The target is a barstar (barnase inhibitor) domain-containing protein from Azonexus hydrophilus: MADITVDVKKCQKTTDLLHHLGEALNFPDWYGANFDALFDCLCEASEPSCILLSGLANFATRQPQDFAILLEVLHAACAARAEAEAPLTILIDTPAANVAPWPDA

The starting design was a helical minibinder of 93 residues: SLERAKEIFEELAKEIEEKYKSGEDLEKAHEQGEPFFKIRYLVRIMEIIAKDDEELKEKLKEFKKLLRELEDFEKIYEDLKELIEIFKKIVNQ

In silico complex, binder last:
Amino acid sequence: MADITVDVKKCQKTTDLLHHLGEALNFPDWYGANFDALFDCLCEASEPSCILLSGLANFATRQPQDFAILLEVLHAACAARAEAEAPLTILIDTPAANVAPWPDA
Amino acid sequence: SLERAKEIFEELAKEIEEKYKSGEDLEKAHEQGEPFFKIRYLVRIMEIIAKDDEELKEKLKEFKKLLRELEDFEKIYEDLKELIEIFKKIVNQ
């Protein structure tokens, strides 16, 4: 179903989440664990093409403003990749029941 | 698709132009910790639109370097404004 699952349930701070994403997705060494770098790395990566982020509820509760920014970044990267004919799918939380995209559709 | 990319360009450019009216606006946003991924997103859309135009691709490459450095906000603003005007003409043709 997903090429990779990244479990972020223990990430309470934004920097913890961004570092964990970079490690789990094998982002290059120049990735500085910020939202701008996350966007660039998601747009430039050739793999994986389908990512499940599990456990975001805790981060969303603790960092609601940064959670909103995160969702915008993920959406923008997926949209840019779709227009570049290199689609990226990112699924959050409950992939079987509410395979949102969180709204990538 | 190119048609969808042009639609996204128009929406993003409008949003960005409404939010940032000067290099000072960009500098203040950066100082407050605001990320610039929407500007990066606009650049990605511009790259799709200009995929066959080597001169524009080079301009976009240079602009991406300015965005990575985030040091000269007046030049970032002026180059962004120029790029938006160029692509508005392309999209309206």

The site on the target is largely helical. It combines a nonpolar patch, including F39, C43, V73, A76 and A80, with the acidic residues D36, D40, E44, E72 and E83. The starting binder met it mainly through helix 3, laying F37 and Y41 on the patch and pairing R40 and R44 with acids, while helix 1 reached target E83. Every structure and outcome here came from a predictive model, and no binding was measured.

Each variant was made from the best design up to that point, called the reference. All swaps are in the binder.

## Variant 1: positions 69 and 79

E69->K in helix 4 and D79->S in helix 5 left predicted binding essentially unchanged. Neither position had a lasting contact with the target before or after. Making the binder less negative might seem helpful opposite an acidic site, but this pair brought no clear benefit, and the starting design remained the reference.

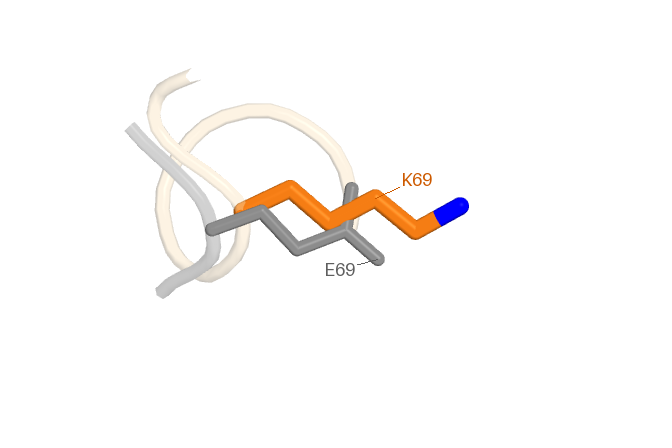
E69->K, with the old side chain gray and the new one orange; target residues, blue in these close-ups, are too distant to appear here. Only one of the repeated predictions is pictured each time, with dashes for its possible hydrogen bonds; a bond that most other predictions lack is treated as absent in the text.

## Variant 2: positions 36 and 44

With F36->Q in the loop before helix 3 and R44->K within that helix, the design was predicted to bind worse. Position 36 kept its hydrogen bond to target D36, which runs through the binder's backbone. R44 had lain against target F39, C43 and E44 while forming a salt bridge with E44; lysine kept only the bridge.

Elsewhere, binder P35 gained a contact with target I69, but R40 and I45 lost their packing against target D40 and E83, respectively. Charge alone may not replace arginine's broad, flat end group, although the loop swap could also have contributed. Neither swap was kept.

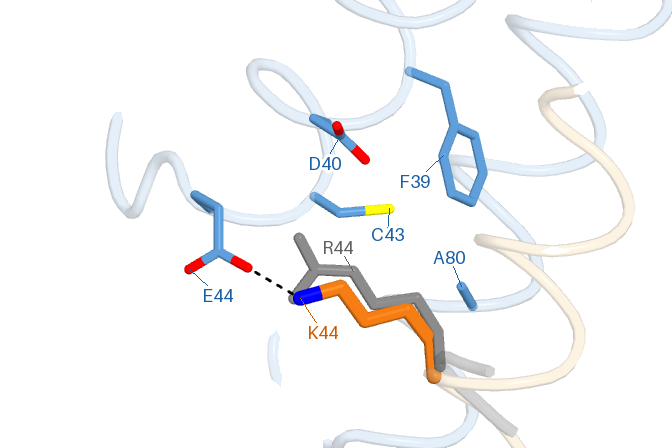
R44->K beside target F39, D40, C43, E44 and A80.

## Variant 3: positions 37 and 41

F37->M and Y41->W, both in helix 3, produced a large predicted loss and were discarded. F37 had rested on target F39, E72, V73 and A76, and Y41 on target F39, A76 and A80. The variant could not be placed reliably, so its contacts are unknown. A flexible chain and a bulkier ring, introduced together, may have spoiled the fit to the nonpolar patch.

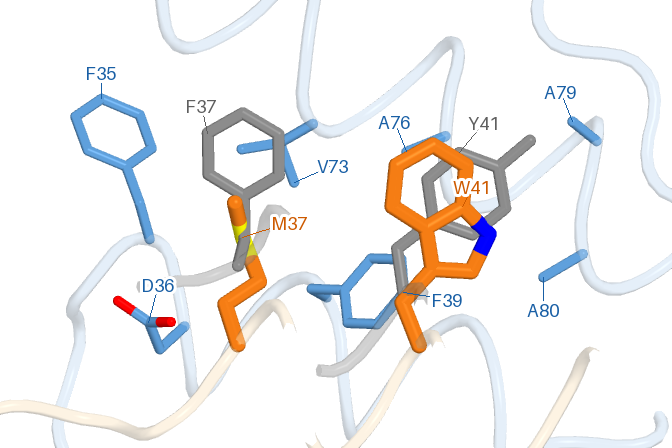
F37->M and Y41->W among target residues including F39, V73, A76 and A80.

## Variant 4: positions 44 and 68

Combining R44->L in helix 3 with R68->K in helix 4 gave a predicted loss, so the reference stood. Leucine preserved the packing against target F39 and C43 but gave up all contact with E44, including the salt bridge. Position 68 had no steady partner with either side chain, making the missing charge pair the likelier cause.

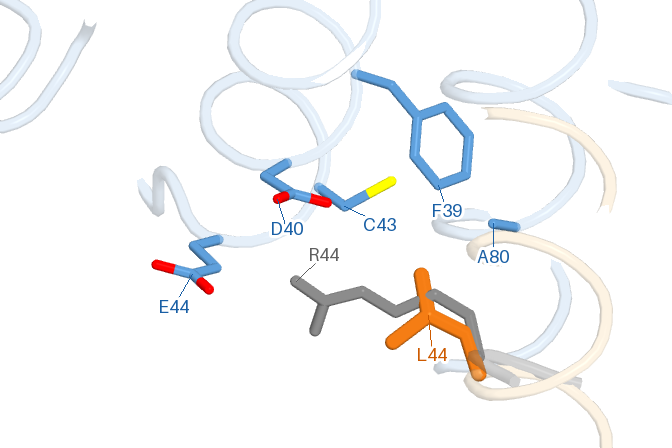
R44->L with target F39, D40, C43, E44 and A80.

## Variant 5: positions 8 and 48

The design carrying I8->A in helix 1 and I48->F in helix 3 was predicted to bind worse and was set aside. Both isoleucines had leaned on target E83, and I48 also on target A84. Alanine no longer held a contact, and phenylalanine only grazed E83. Binder R4 and I45 lost their packing there too. Glutamate has a short hydrocarbon stem, and these residues seem to have fitted around it as a group.

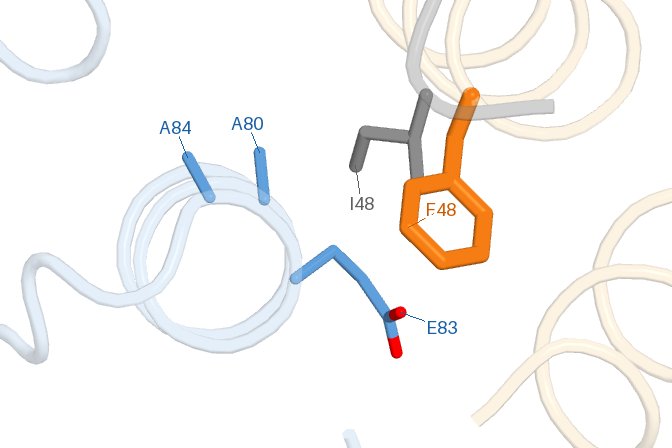
I48->F near target A80, E83 and A84.

## Variant 6: positions 8 and 44

I8->R together with R44->L led to a predicted loss, and neither was retained. An arginine near target E83 could in principle form a salt bridge, but R8 merely brushed that residue and target W102, while binder R4 and I45 stopped packing against E83. L44 again touched target F39 and C43 without pairing with E44. Both parts of the interface had therefore given something up.

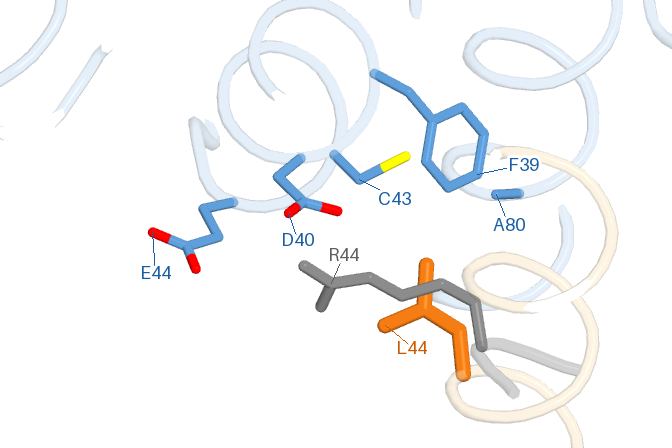
R44->L facing target F39, D40, C43, E44 and A80.

## Variant 7: positions 44 and 48

After the helix 3 swaps R44->N and I48->Y, the design was predicted to bind far worse and was dropped. No dependable arrangement of the complex emerged. Asparagine is neutral and probably too short to span target F39, C43 and E44 as arginine had, and tyrosine may have fitted poorly where I48 met target E83 and A84.

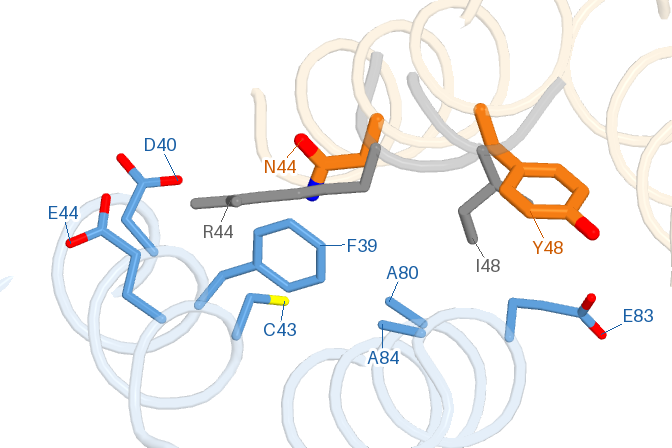
R44->N and I48->Y with target residues including F39, C43, E44, E83 and A84.

## Variant 8: positions 37, 41 and 85

F37->L and Y41->F in helix 3, along with E85->K in helix 5, brought a predicted gain. L37 still lay against target F39, E72 and V73, though it lost the contact with A76 and the backbone hydrogen bond to D36. The ring at 41, now without its hydroxyl, shifted from target F39, A76 and A80 to A79, A80 and W102. Binder position 85 made no steady contact in either form.

Around them, binder R4 gained a salt bridge with target E83, P35 reached target I69 and R44 reached target A80, while S1 lost its backbone hydrogen bond to target E83. Slightly smaller nonpolar side chains may have let helix 3 settle more favorably, but no single swap can take the credit. All three entered the new reference.

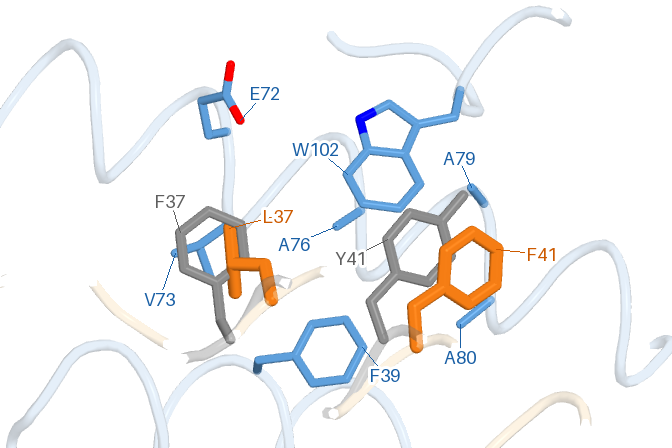
F37->L and Y41->F with target F39, E72, V73, A76, A79, A80 and W102.

## Variant 9: positions 4 and 40

R4->N in helix 1 and R40->F in helix 3 caused a large predicted loss and were not adopted. R4 had paired with target E83, while R40 had bridged target D36 and D40 and lain against F39. The model found no convincing placement for the variant. Neither replacement carries a charge, so the loss of salt bridges in two places is a plausible explanation.

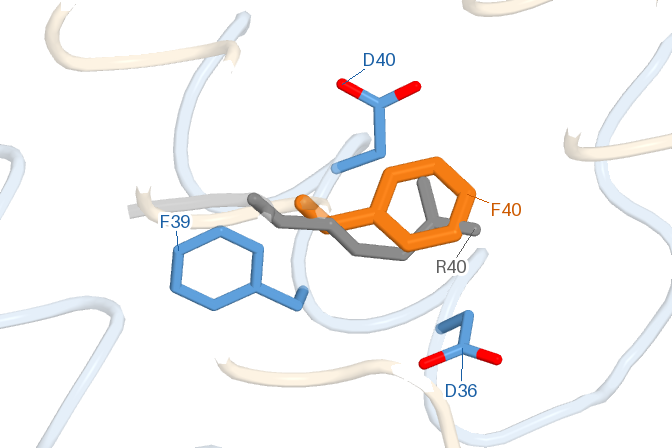
R40->F beside target D36, D40 and F39.

## Variant 10: positions 12 and 41

With L12->E in helix 1 and F41->W in helix 3, predicted binding was far worse, and the reference was unchanged. L12 had no steady target contact, whereas F41 had sat against target A79, A80 and W102. The new complex was too uncertain to interpret. Tryptophan at 41 had now featured in two large losses and may be too bulky, but a charge in place of L12 could also have disturbed the binder's own packing.

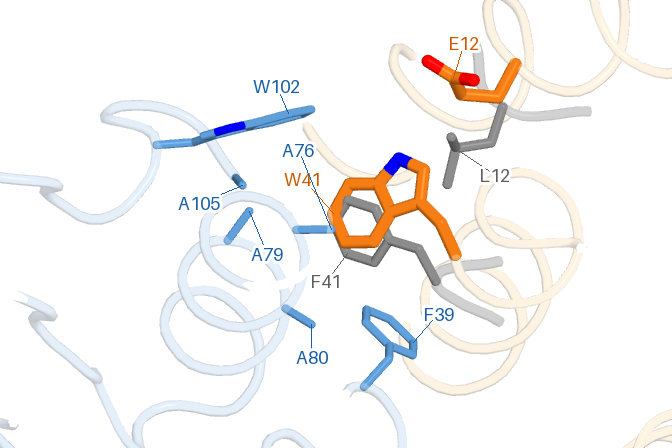
F41->W and L12->E with target residues including F39, A79, A80 and W102.

## Variant 11: positions 1, 35 and 68

S1->M at the N-terminus, P35->E in the loop before helix 3 and R68->I in helix 4 added up to a large predicted loss. In the reference, S1 skimmed target E83 and E85, P35 rested on target F35 and I69, and R68 now touched target W30. The variant had no trustworthy docking position. One possible reason is that E35 put a negative charge against nonpolar residues on an already acidic target. None of the three was kept.

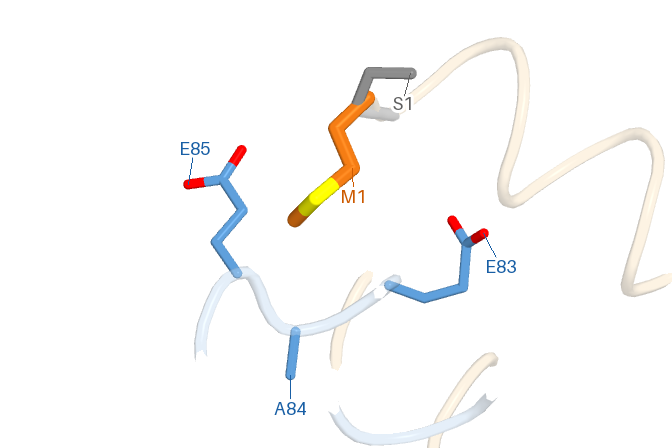
S1->M near target E83, A84 and E85, with the variant laid onto the earlier design's pose.

## Variant 12: positions 41 and 44

The helix 3 pair F41->V and R44->K was predicted to make binding far worse and went no further. In this reference, R44 formed salt bridges with target D40 and E44 and lay along F39, C43 and A80. How the variant would sit remained unresolved. Valine probably lacked the ring's reach toward target A79, A80 and W102, and lysine had already reproduced only part of arginine's contacts in variant 2.

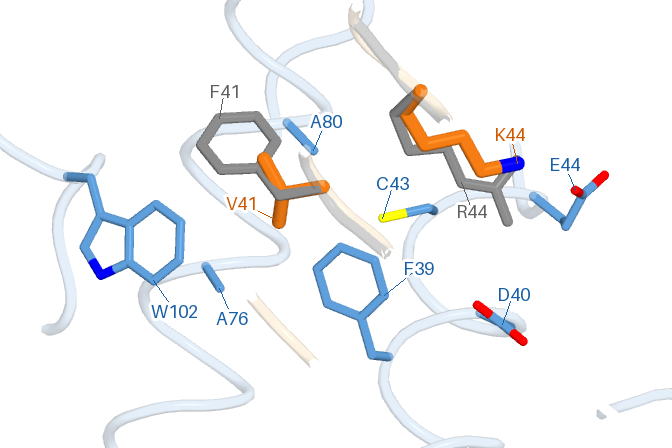
F41->V and R44->K laid onto the earlier design's pose, near target residues including F39, D40, E44, A80 and W102.

## Variant 13: positions 24 and 34

E24->K in helix 2 and E34->Q in the following loop yielded a design predicted to bind better, which became the reference. Neither position held a steady contact before or after, so the contacts do not explain the gain. Removing two acids may have eased longer-range repulsion from the target, although a similar charge change elsewhere made no clear difference in variant 1.

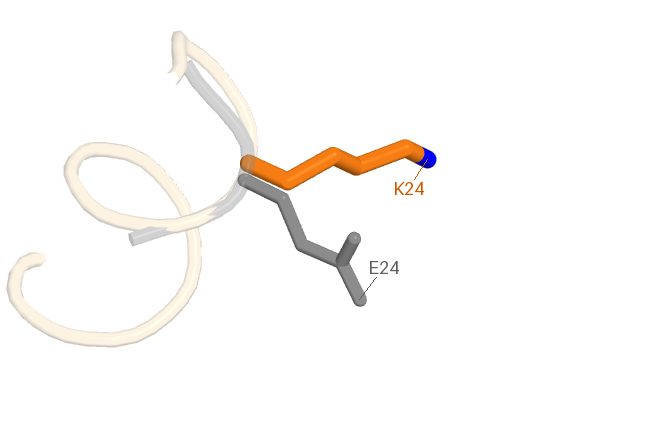
E24->K, with no target residue near enough to be drawn.

## Variant 14: positions 4, 41 and 68

R4->K, F41->L and R68->A, in helices 1, 3 and 4, resulted in a large predicted loss and were rejected. The original residues had supplied a salt bridge to target E83, packing against target A79 and A80, and a contact with target W30, respectively. The model could not settle on a bound arrangement. Since the charge at 4 and the nonpolar character at 41 were preserved, reach or shape may have mattered at any of the three positions.

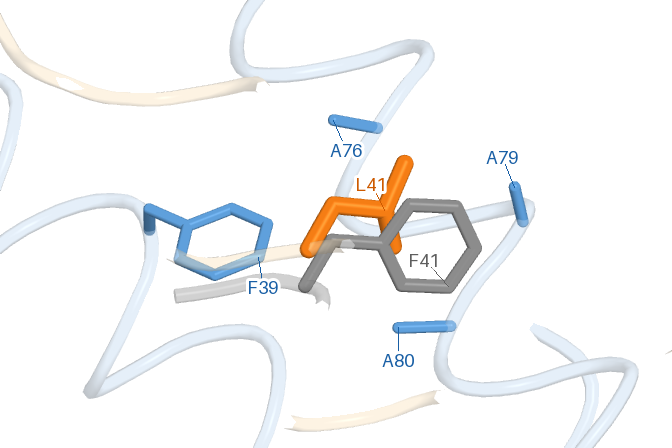
F41->L with target F39, A76, A79 and A80.

## Variant 15: positions 33 and 44

With G33->F in the loop before helix 3 and R44->H in the helix, the design was predicted to bind far worse, leaving the reference in place. G33 had only glanced against target I69, and no reliable contacts could be read for the variant. Histidine, shorter and mostly uncharged, would be unlikely to maintain arginine's bridges to target D40 and E44. Replacing glycine may also have strained the loop.

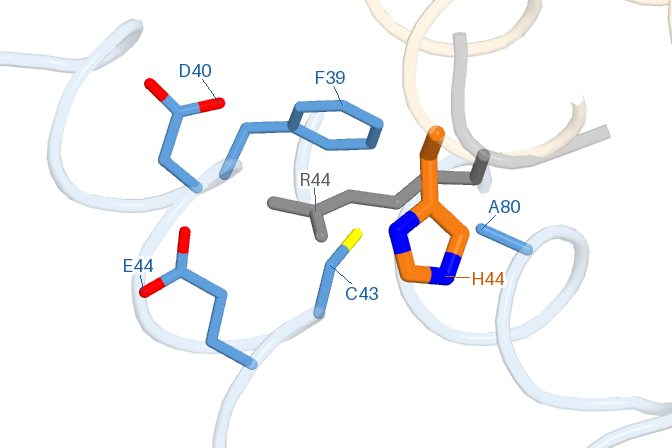
R44->H beside target F39, D40, C43, E44 and A80.

## Variant 16: positions 4 and 8

Two helix 1 swaps, R4->F and I8->S, gave a large predicted loss and were abandoned. The salt bridge from R4 to target E83 gave way to a faint touch from phenylalanine, and serine did not keep I8's packing on that residue. In helix 3, I45 also lost target E83, and R44 lost target F39 and A80. This suggests that helix 1 helped hold the main binding helix in position.

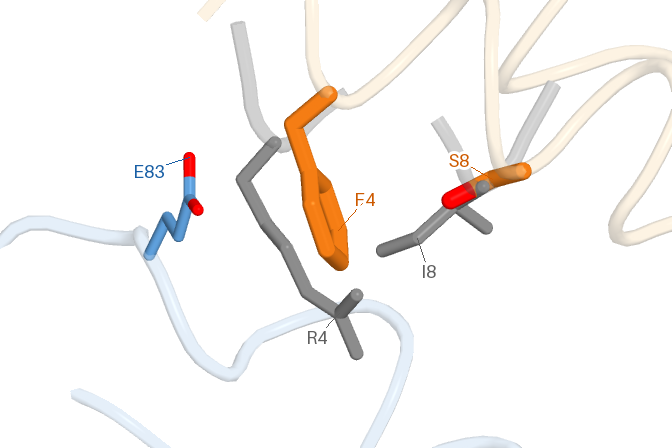
R4->F and I8->S next to target E83.

## Variant 17: positions 4 and 37

R4->S in helix 1 and L37->P in helix 3 left the design predicted to bind far worse, and neither was carried forward. Its position on the target was uncertain. Serine cannot form R4's salt bridge with target E83. Proline restricts the backbone and would probably cover less of target F39, E72 and V73 than leucine had.

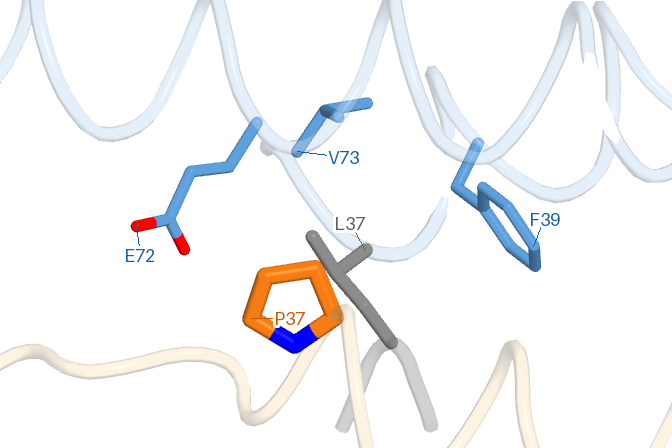
L37->P with target F39, E72 and V73.

## Variant 18: positions 23 and 69

G23->A in helix 2 and E69->K in helix 4 produced a predicted gain, and both were kept. Neither position engaged the target steadily in either design, so direct contacts offer no explanation. Alanine favors a helix more than glycine does, and lysine may complement the target's negative charge. However, E69->K had been part of a neutral pair in variant 1, on a different background, and neither swap was tested alone.

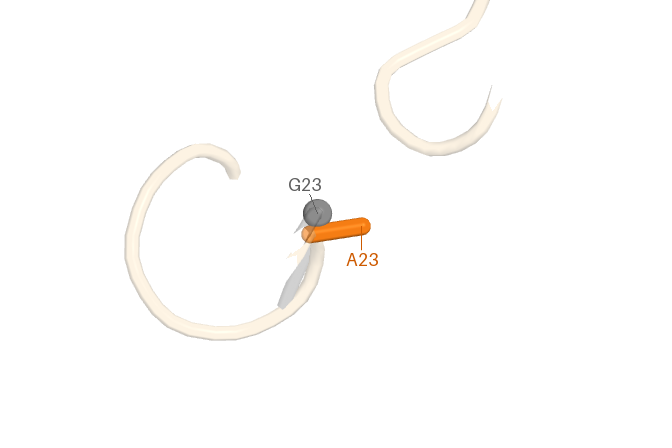
G23->A, with no target residue within drawing range.

## The final design

Variant 18 was the best overall and was predicted to bind far better than the start: SLERAKEIFEELAKEIEEKYKSAKDLEKAHEQGQPFLKIRFLVRIMEIIAKDDEELKEKLKEFKKLLRKLEDFEKIYEDLKELIKIFKKIVNQ

It carried F37->L, Y41->F and E85->K from variant 8, E24->K and E34->Q from variant 13, and G23->A and E69->K from variant 18. Its interface was modelled with confidence, and of the changed residues only L37 and F41 made steady contact with the target.

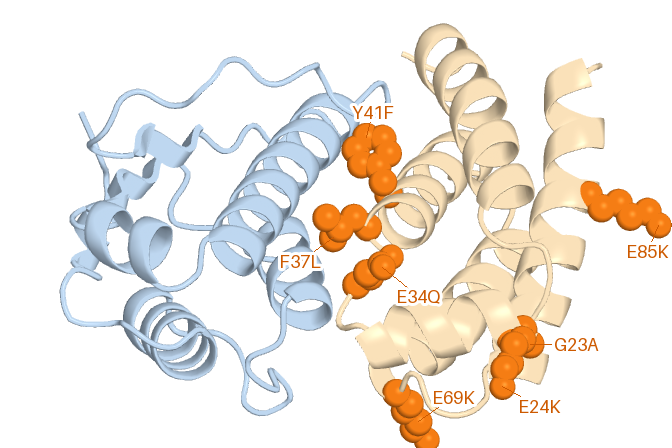
The whole final complex, with the target pale blue, the binder pale orange and the side chains that differ from the start as orange spheres.

## What this target wants from a binder

The predictions favor a helix that covers the nonpolar patch with well-sized hydrophobic side chains: leucine at 37 against target F39, E72, V73 and W102, and phenylalanine at 41 against target F39, A79, A80 and W102. Beside these they favor arginines, which can both pack and pair with acids. Binder R40 bridged target D36 and D40, and R44 bridged target E44 while lying on F39, C43 and A80. Every variant that replaced R44 was predicted to bind worse, even with lysine.

Around target E83, the favored arrangement is a salt bridge from binder R4 with isoleucines at 8, 45 and 48. In the loop, it is P35 against target F35 and I69, and a backbone hydrogen bond from position 36 to target D36. Away from the interface, fewer acids and a helix-friendly alanine accompanied predicted gains, for less certain reasons.

Because swaps always came in groups, the lesson at any one position is an inference. Taken together, the predictions argue against replacing the arginines at 4, 40 and 44, exchanging I8 for a small or charged residue, putting an aromatic ring at 48, using methionine or proline at 37, or trading F41 for either tryptophan or a smaller aliphatic side chain.